# Substitutions in a minibinder against FliL

The target is the flagellar protein FliL from Desulfonispora thiosulfatigenes.

Target sequence: MIFLLPLMLLGASYGYFYGIKGDDQAAAVDIKDIKQYPMDSFTANLADMGQTRYIRTSITLEYLDKKAAEELDIKKHRLNDIIITSLREKTVSDLDSPEKTQKLKNELLSKINSELTKGKLTGLYFNEFIIQ

Starting binder sequence: SNNISAVVKHDQNQGLPRAKRIAEAEIKRKMKAKGKDGDDALLDKLAKQLDAAADYAKDQFESGKLSGNDAFQYMVDSTQAILKQID

This is the structural model for those sequences.
């Protein structure tokens, strides 16, 4: 009797099941509690062969818990290194669509969150993203 | 000289669409907490105010009149004013 909602014969119950599975819903976020942590601007050579290409970007991190911000301050050098190293692994082709830049954003968020022990970031976004 | 930059120009307003989605959810949560989750007229009124605030924040950010942080803060302040209408 795990799913006593026989409405799985109806597409609505499938969508309802996915909504219930969203565990983050129990910790709903108020907009006033979202904090921003602006990082410095980054310039990095891309991995393209035969032609020097580089990216300039600025990154803002989002967090809820002040302990995450304190940890970001302490680990800033290591996080900068993670960001720069990740950018240098990319080619222009790895970054030439919104879907690919979303993938980069998700990768960076995951890598940075794996370094944090006091609280996780809730978001990462690019304020500037220029390839030259 | 900027063909690649034009193609890969990233969405510089990523924080604003997410802020709008969070504000929508928060408005609905407060309406439910106040027993007003069936008041569709109130929801429609407040959603239109949020839409207008989000459009304004986007326009100000894209025109360079607000930084991203200031545009985000505008969304926070606008949402707080909207939430005060739910009593």
């Amino acid at each position: 009797m795990i799913f006593l909602l026989p409405l799985m014969l109806l597409g609505a119950s499938y969508g309802y099941f996915y909504g219930i599975k969203g565990d983050d819903q129990a910790a709903a976020v108020d907009i006033k509690d979202i904090k921003q942590y602006p990082m410095d601007s980054f310039t990095a050579n891309l991995a393209d062969m035969g032609q020097t290409r580089y990216i300039r970007t600025s990154i803002t991190l989002e967090y809820l818990d002040k302990k995450a911000a304190e940890e970001l301050d302490i680990k800033k050098h290591r996080l900068n290194d993670i960001i720069i190293t990740s950018l240098r692994e990319k080619t222009v082709s790895d970054l030439d669509s919104p879907e690919k830049t979303q993938k980069l954003k998700n990768e960076l968020l995951s890598k940075i969150n794996s370094e944090l022990t006091k609280g996780k970031l809730t978001g990462l976004y690019f304020n500037e993203f220029i390839i030259q | 000289s900027n063909n690649i930059s034009a193609v890969v120009k990233h969405d510089q307003n990523q924080g604003l669409p997410r802020a709008k989605r969070i504000a929508e959810a928060e408005i609905k949560r407060k309406m439910k907490a106040k027993g007003k989750d069936g008041d569709d007229a109130l929801l429609d009124k407040l959603a239109k105010q949020l839409d207008a605030a989000a459009d304004y924040a986007k326009d100000q950010f894209e025109s360079g009149k607000l930084s991203g942080n200031d545009a985000f803060q505008y969304m926070v302040d606008s949402t707080q004013a909207i939430l005060k209408q739910i009593d």

Every structure here is a computed model, and every effect on binding is estimated from those models rather than measured.

## K65E

What does reversing the charge of K65, in a binder loop, do? The prediction is essentially unchanged. Neither lysine nor glutamate makes a lasting contact with the target, so the charge probably has nothing to act on. The starting sequence remains the working design.

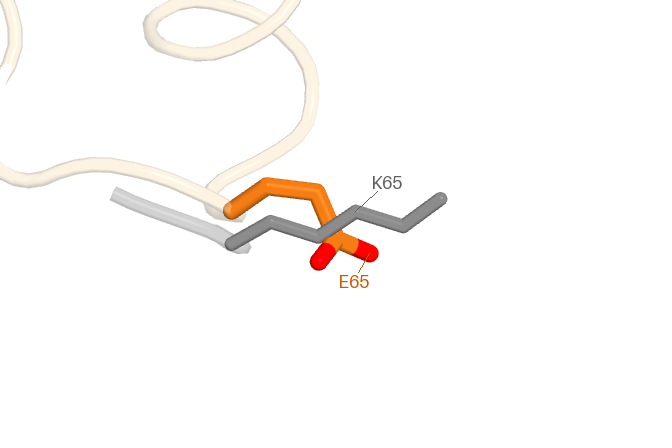
K65E, with the old side chain in gray and the new in orange; target residues are blue in these close-ups, but none is near enough to draw here. These views use one predicted model apiece and draw its polar contacts as dashes; only those that persist from model to model count as bonds in the text.

## E26Y

How does tyrosine fare in place of E26, in the binder's first helix? It is expected to hurt badly. The glutamate rests against target D30, despite their shared negative charge, and hydrogen-bonds to the backbone of target I31. With tyrosine, the binder has no reliable placement at all. The ring may fit poorly beside this target loop, and E26 stays.

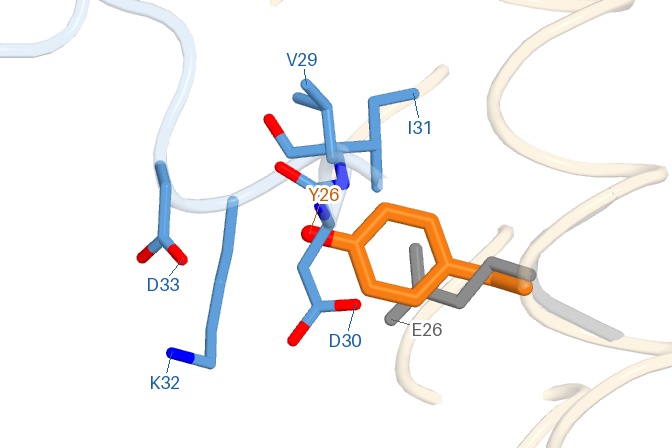
E26Y laid onto the earlier pose, beside target D30 and I31.

## A23L and F72Y

Suppose the binder takes A23L in its first helix and F72Y in its third? The mutant comes out far behind in the prediction. A23 only grazes target I31, while F72 lies against target I34 and Q36. After both grow, the model cannot settle on a complex. Either the larger leucine or the added hydroxyl could be responsible, and neither is kept.

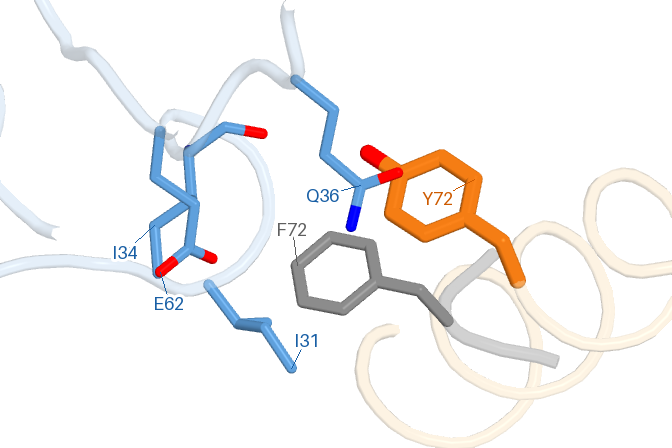
F72Y laid onto the earlier pose, near target I34 and Q36.

## E26R and N69R

What about arginines at E26 and at N69, in the binder's third helix? Together they are expected to hurt greatly. E26R might have paired with target D30, and N69 barely reaches target Q36, yet the mutant has no dependable pose. Opposite charges help only if the side chains fit. We cannot tell which arginine is at fault, and both are dropped.

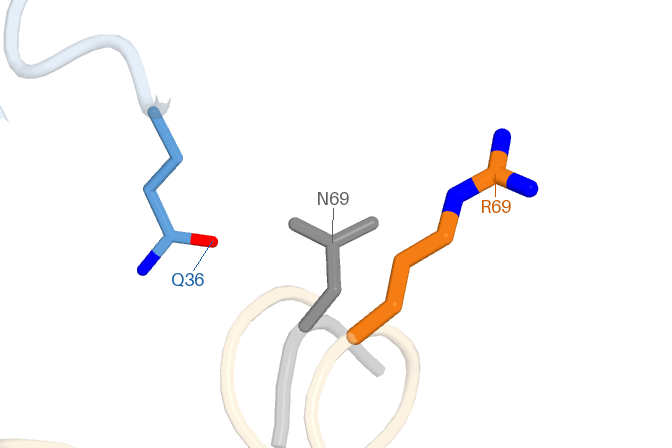
N69R laid onto the earlier pose, near target Q36.

## F72M

Can methionine stand in for the binder's F72? The prediction puts this mutant far behind. The phenylalanine's packing against target I34 and Q36 gives way to an uncertain pose. Methionine is also hydrophobic, so the broad, rigid shape of the ring seems to matter. F72 stays.

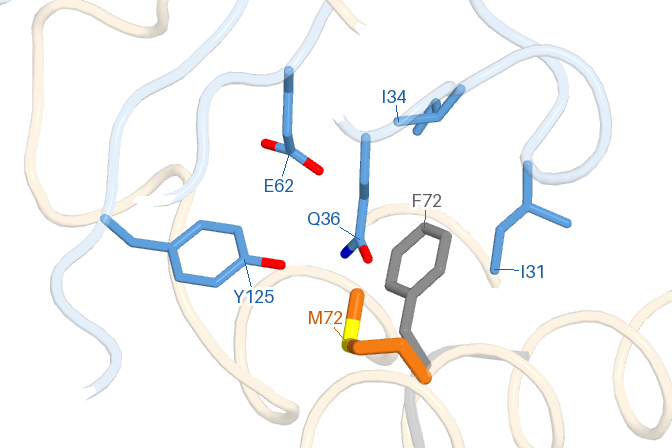
F72M laid onto the earlier pose, near target I34 and Q36.

## F72T

And threonine at the same position? F72T is expected to hurt severely, and is set aside. Again no convincing complex forms. A short, branched, partly polar side chain probably cannot cover the surface that phenylalanine covers on target I34 and Q36.

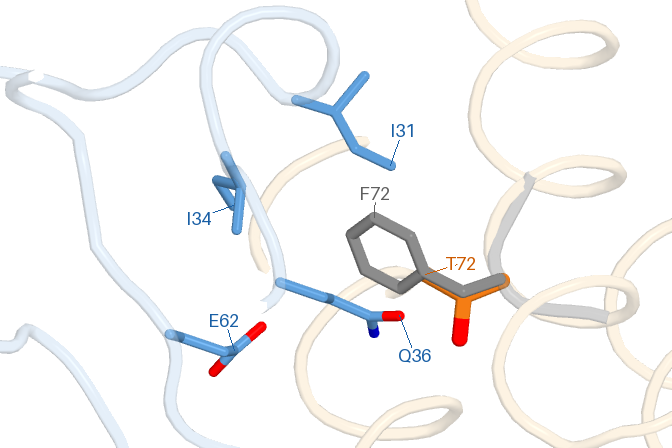
F72T laid onto the earlier pose, near target I34 and Q36.

## G15R

What happens when G15, in the binder's first helix, becomes arginine? The mutant comes out far ahead in the prediction. Glycine hardly touches target Y125, whereas arginine lies against that ring and hydrogen-bonds to target Q36. Its long stem suits packing, and its tip donates hydrogen bonds.

The pose also shifts, bringing binder V7 against target T101 and F129 and binder V8 against target N127. The gain probably reflects this wider seating as well as the arginine's own contacts. G15R enters the working design.

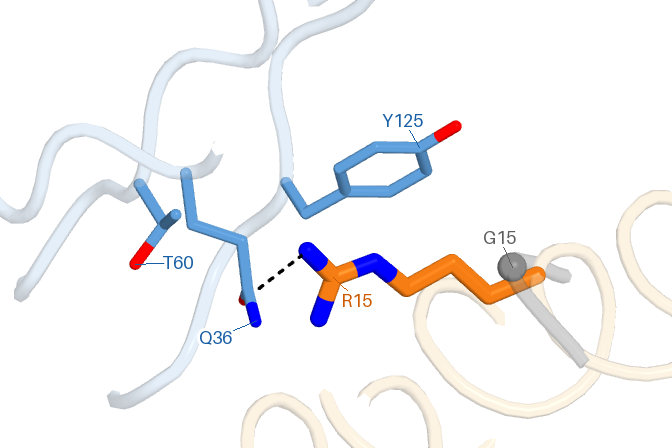
G15R with the old binder laid onto the new pose, near target Q36, T60 and Y125.

## N69K

With R15 in place, how does lysine do at the binder's N69? It is expected to hurt. In the shifted pose, N69 packs against target Q36 and T60, hydrogen-bonds to target T60 and N127, and makes a backbone hydrogen bond with Q36. Lysine merely brushes Q36, and binder F72 loses its contact with that residue too. A compact amide, able to donate and accept hydrogen bonds, seems better suited to these strands, so N69 stays.

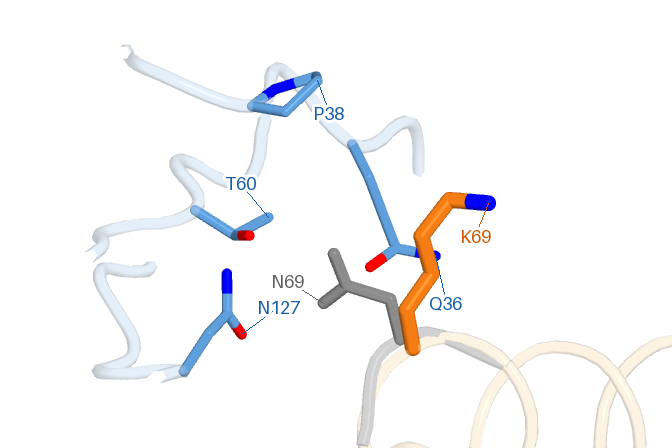
N69K among target Q36, P38, T60 and N127.

## E26Q

Does removing the charge from the binder's E26, with glutamine, matter? The two come out about level in the prediction. Glutamine preserves the packing on target D30 and the bond to the target's I31 backbone, and replaces the like-charge pairing with a hydrogen bond to D30. That looks tidier, but shape and the backbone bond may count for more than charge here. The working design keeps E26.

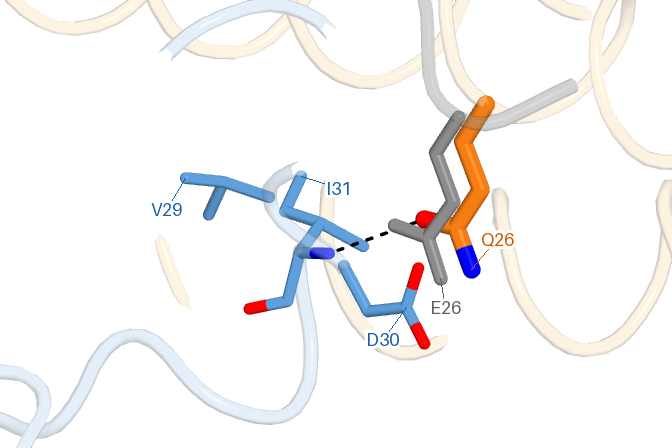
E26Q beside target V29, D30 and I31.

## A47L

What does a larger side chain do at A47, in the binder's second helix? A47L is expected to make little difference. Neither alanine nor leucine holds a steady contact with the target in these models, so the added hydrophobic surface appears to go unused. The alanine remains.

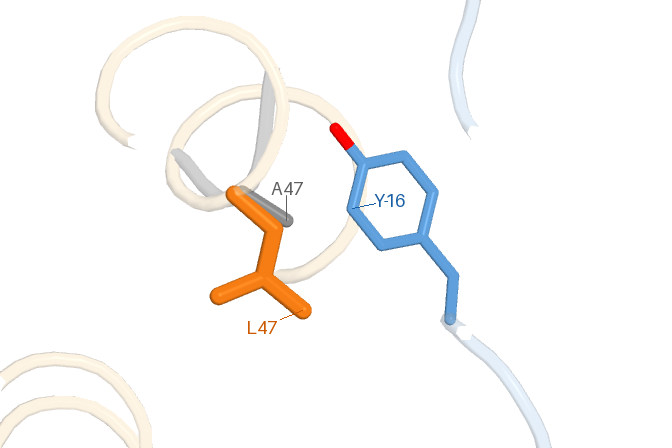
A47L with the old binder laid onto the new pose, near target Y16.

## D40G

And if D40, in that same binder helix, becomes glycine? The prediction hardly moves. The position has no persistent target contact before or after. Glycine can destabilize a helix, but no such cost is evident in this comparison. The substitution is not carried forward.

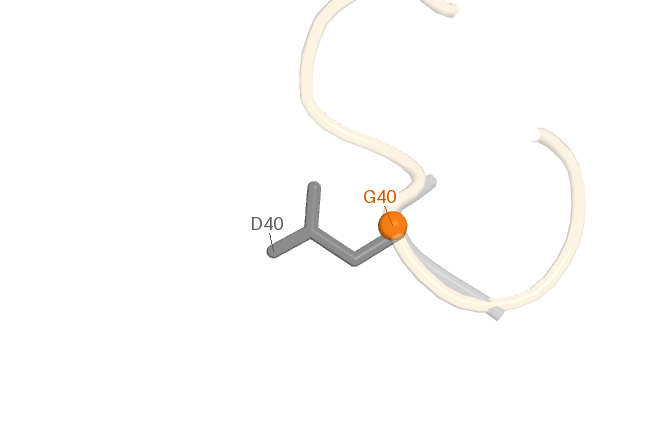
D40G, with no target residue near enough to draw.

## R15L

How does leucine compare with the binder's R15? It comes out far behind in the prediction. Leucine still packs against target Y125, but it cannot hydrogen-bond to target Q36, and the backbone bond between binder N69 and Q36 also disappears. Covering the tyrosine is apparently not enough without arginine's polar tip. R15 stays.

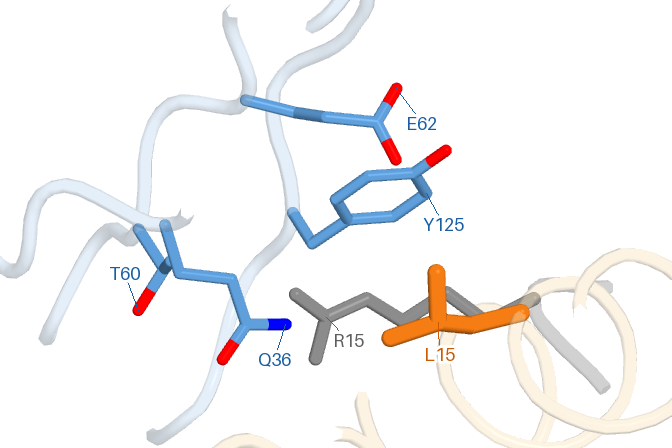
R15L among target Q36, T60, E62 and Y125.

## Q12S and F72Y

What follows from pairing Q12S, in the binder's first helix, with F72Y? The pair is expected to hurt. Q12 hydrogen-bonds to the backbone of target F126, a contact the shorter serine does not make. Tyrosine keeps phenylalanine's packing on target Q36 but loses target I34, and binder N69 loses its backbone bond to Q36. With losses at both substituted sites, the cost cannot be assigned to one. Neither is kept.

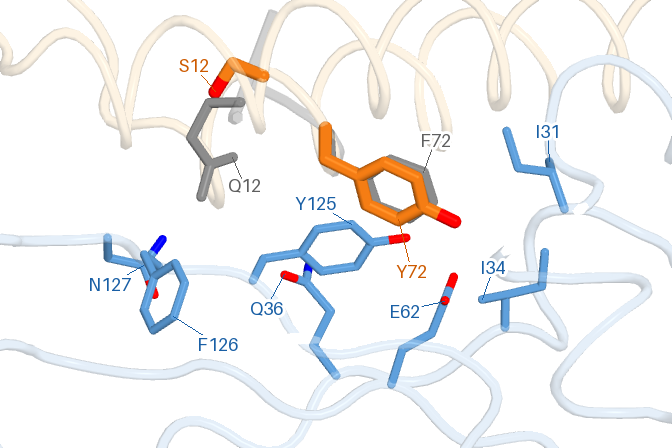
Q12S and F72Y, with target I34, Q36 and F126 among the nearby residues.

## R15E

Now what if the binder's R15 is made negative? R15E falls far behind in the prediction and is discarded. Glutamate still packs on target Y125 and gains a salt bridge to target K105, while binder N69 gains a hydrogen bond to Y125. But the glutamate sits near the negative target E62, and the hydrogen bonds from binder positions 15 and 69 to target Q36 are gone. Leucine loses those same bonds, which suggests that holding Q36 is central, with charge repulsion a possible extra cost.

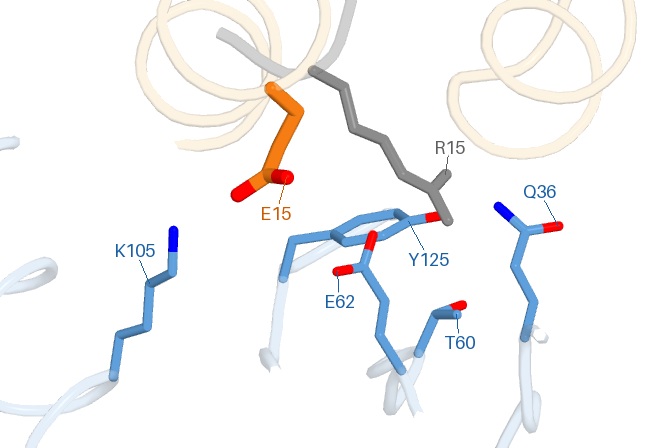
R15E among target Q36, E62, K105 and Y125.

## R21N

What is the effect of shortening R21, in the binder's first helix, to asparagine? Predicted binding is about the same. Arginine forms a salt bridge with target D23, whereas asparagine has no stable partner. The contacts do not explain why this costs so little, though salt bridges exposed to water often contribute only modestly. The working design retains R21.

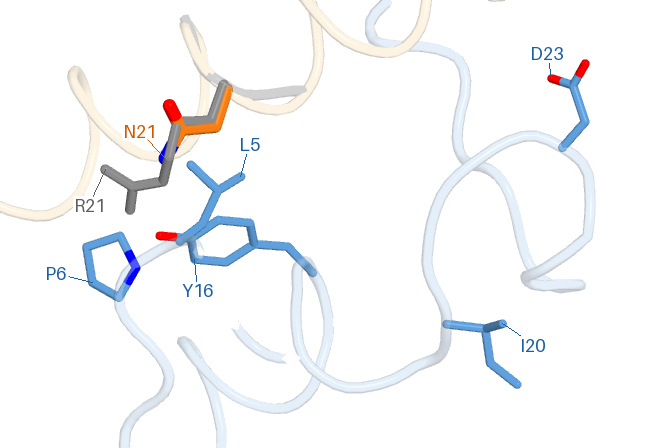
R21N near target Y16, I20 and D23.

## F72S

How does serine fare at the binder's F72 in the present working design? It is expected to hurt. Serine gives up target I34 and only skims target Q36. Binder V76 also loses target K32, and a new contact between binder I22 and target V29 does not make up the difference. As with methionine and threonine, the missing ring is the likely cause, so F72 stays.

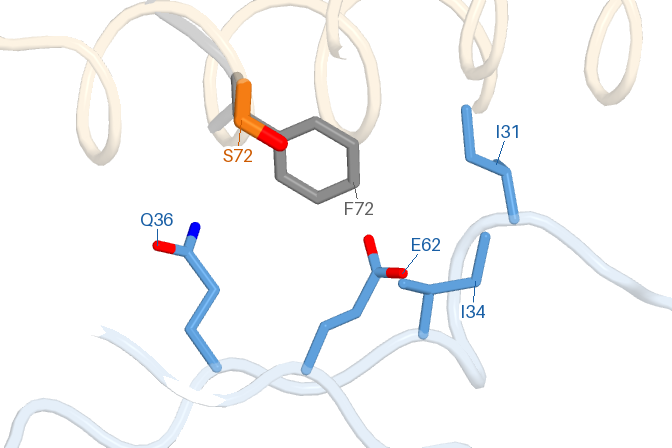
F72S near target I31, I34 and Q36.

## I22F and R29L

What do I22F and R29L, both in the binder's first helix, do together? They come out far behind in the prediction. I22 packs against target I31 and I34; phenylalanine keeps I34 but trades I31 for target Y18 and V29. R29 forms a salt bridge with target D30 and hydrogen-bonds to the backbone of target A27 and V29, all of which leucine loses.

Binder Q14 does gain a hydrogen bond to target K105. Losing arginine's polar network is a plausible cause of the drop, but the phenylalanine may share the blame. Both are dropped.

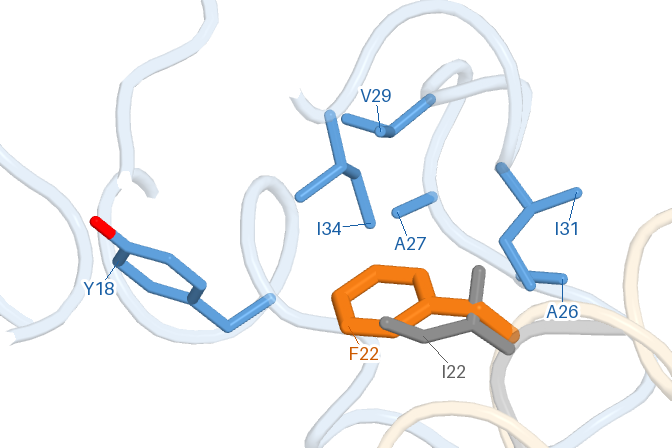
I22F among target Y18, V29, I31 and I34.

## P17A and E24A

What about alanines at P17 and E24, again in the binder's first helix? This pair is expected to help. Neither original residue has a steady target contact, but A17 lightly touches target Y16, and A24 packs against target Y16 and F17. Elsewhere, binder K20 hydrogen-bonds to target S13, binder R15 gains a salt bridge to target E62, and binder V8 packs on target F129.

Removing proline may make the helix more regular, and replacing glutamate with a methyl group may let the target's aromatic rings approach. Their separate contributions are unknown. Both join G15R in the working design.

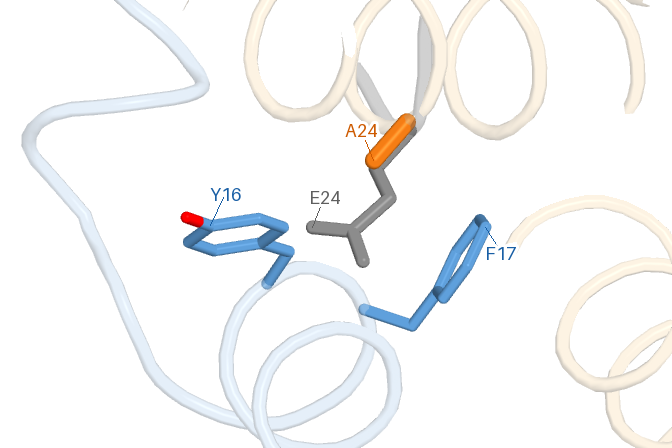
E24A with the old binder laid onto the new pose, beside target Y16 and F17.

## E26L

How does leucine do at the binder's E26? The mutant comes out behind in the prediction. Leucine packs on target D30 and I31 but lacks the hydrogen bond to the I31 backbone. Farther away, binder K20, R21 and A24 lose their contacts with target S13, Y16 and F17, respectively. Since glutamine keeps the backbone bond and fares as well as glutamate, that bond may help position the helix. E26 stays.

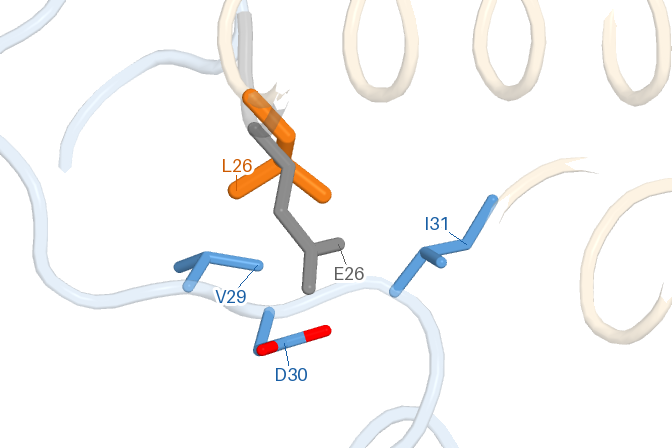
E26L beside target V29, D30 and I31.

## The resulting design and what FliL asks of a binder

The best design carries G15R, P17A and E24A. It comes out far ahead of the start in the prediction, with a confidently modelled interface.

Final binder sequence: SNNISAVVKHDQNQRLARAKRIAAAEIKRKMKAKGKDGDDALLDKLAKQLDAAADYAKDQFESGKLSGNDAFQYMVDSTQAILKQID

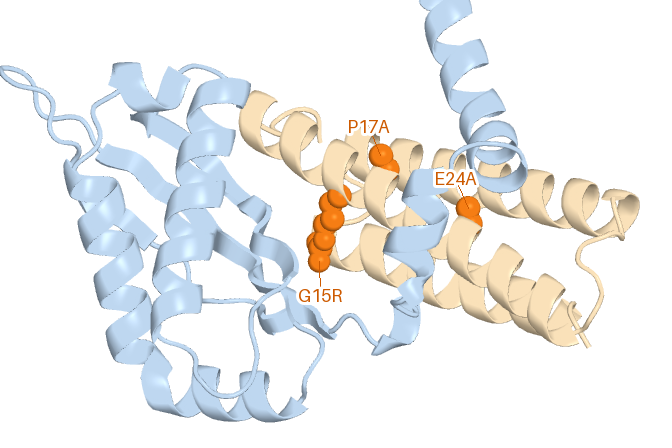
The final complex, with the target in pale blue, the binder in pale orange and the side chains that differ from the start as orange spheres.

On the target's strands, the predictions favor a binder that holds Q36 from several positions. Arginine at binder position 15 bonds to Q36, pairs with target E62 and covers target Y125. Asparagine at 69 links Q36 with target T60 and N127, and phenylalanine at 72 covers Q36 and target I34. Nearby, binder V7 and V8 pack on target F129, and binder Q12 reaches the backbone of target F126, although none of these is tested alone.

Around target residues 27 to 32, the models favor polar side chains that can bond to the backbone: glutamate or glutamine at binder position 26, and probably arginine at 29. Binder I22, V76 and T79 supply the packing around target I31.

At target Y16 and F17, the predictions favor alanines at binder positions 17 and 24, judged as a pair. In the final model, binder I27, L43, A47 and L50 also gather around F17, so a position that looks idle in one pose, such as 47, can join the interface in another.

The predictions argue against glycine, leucine or glutamate at binder position 15, lysine at 69, tyrosine or leucine at 26, and removing the ring at 72. Throughout, they favor hydrophobic packing that leaves the hydrogen bonds to target Q36 and the I31 backbone intact.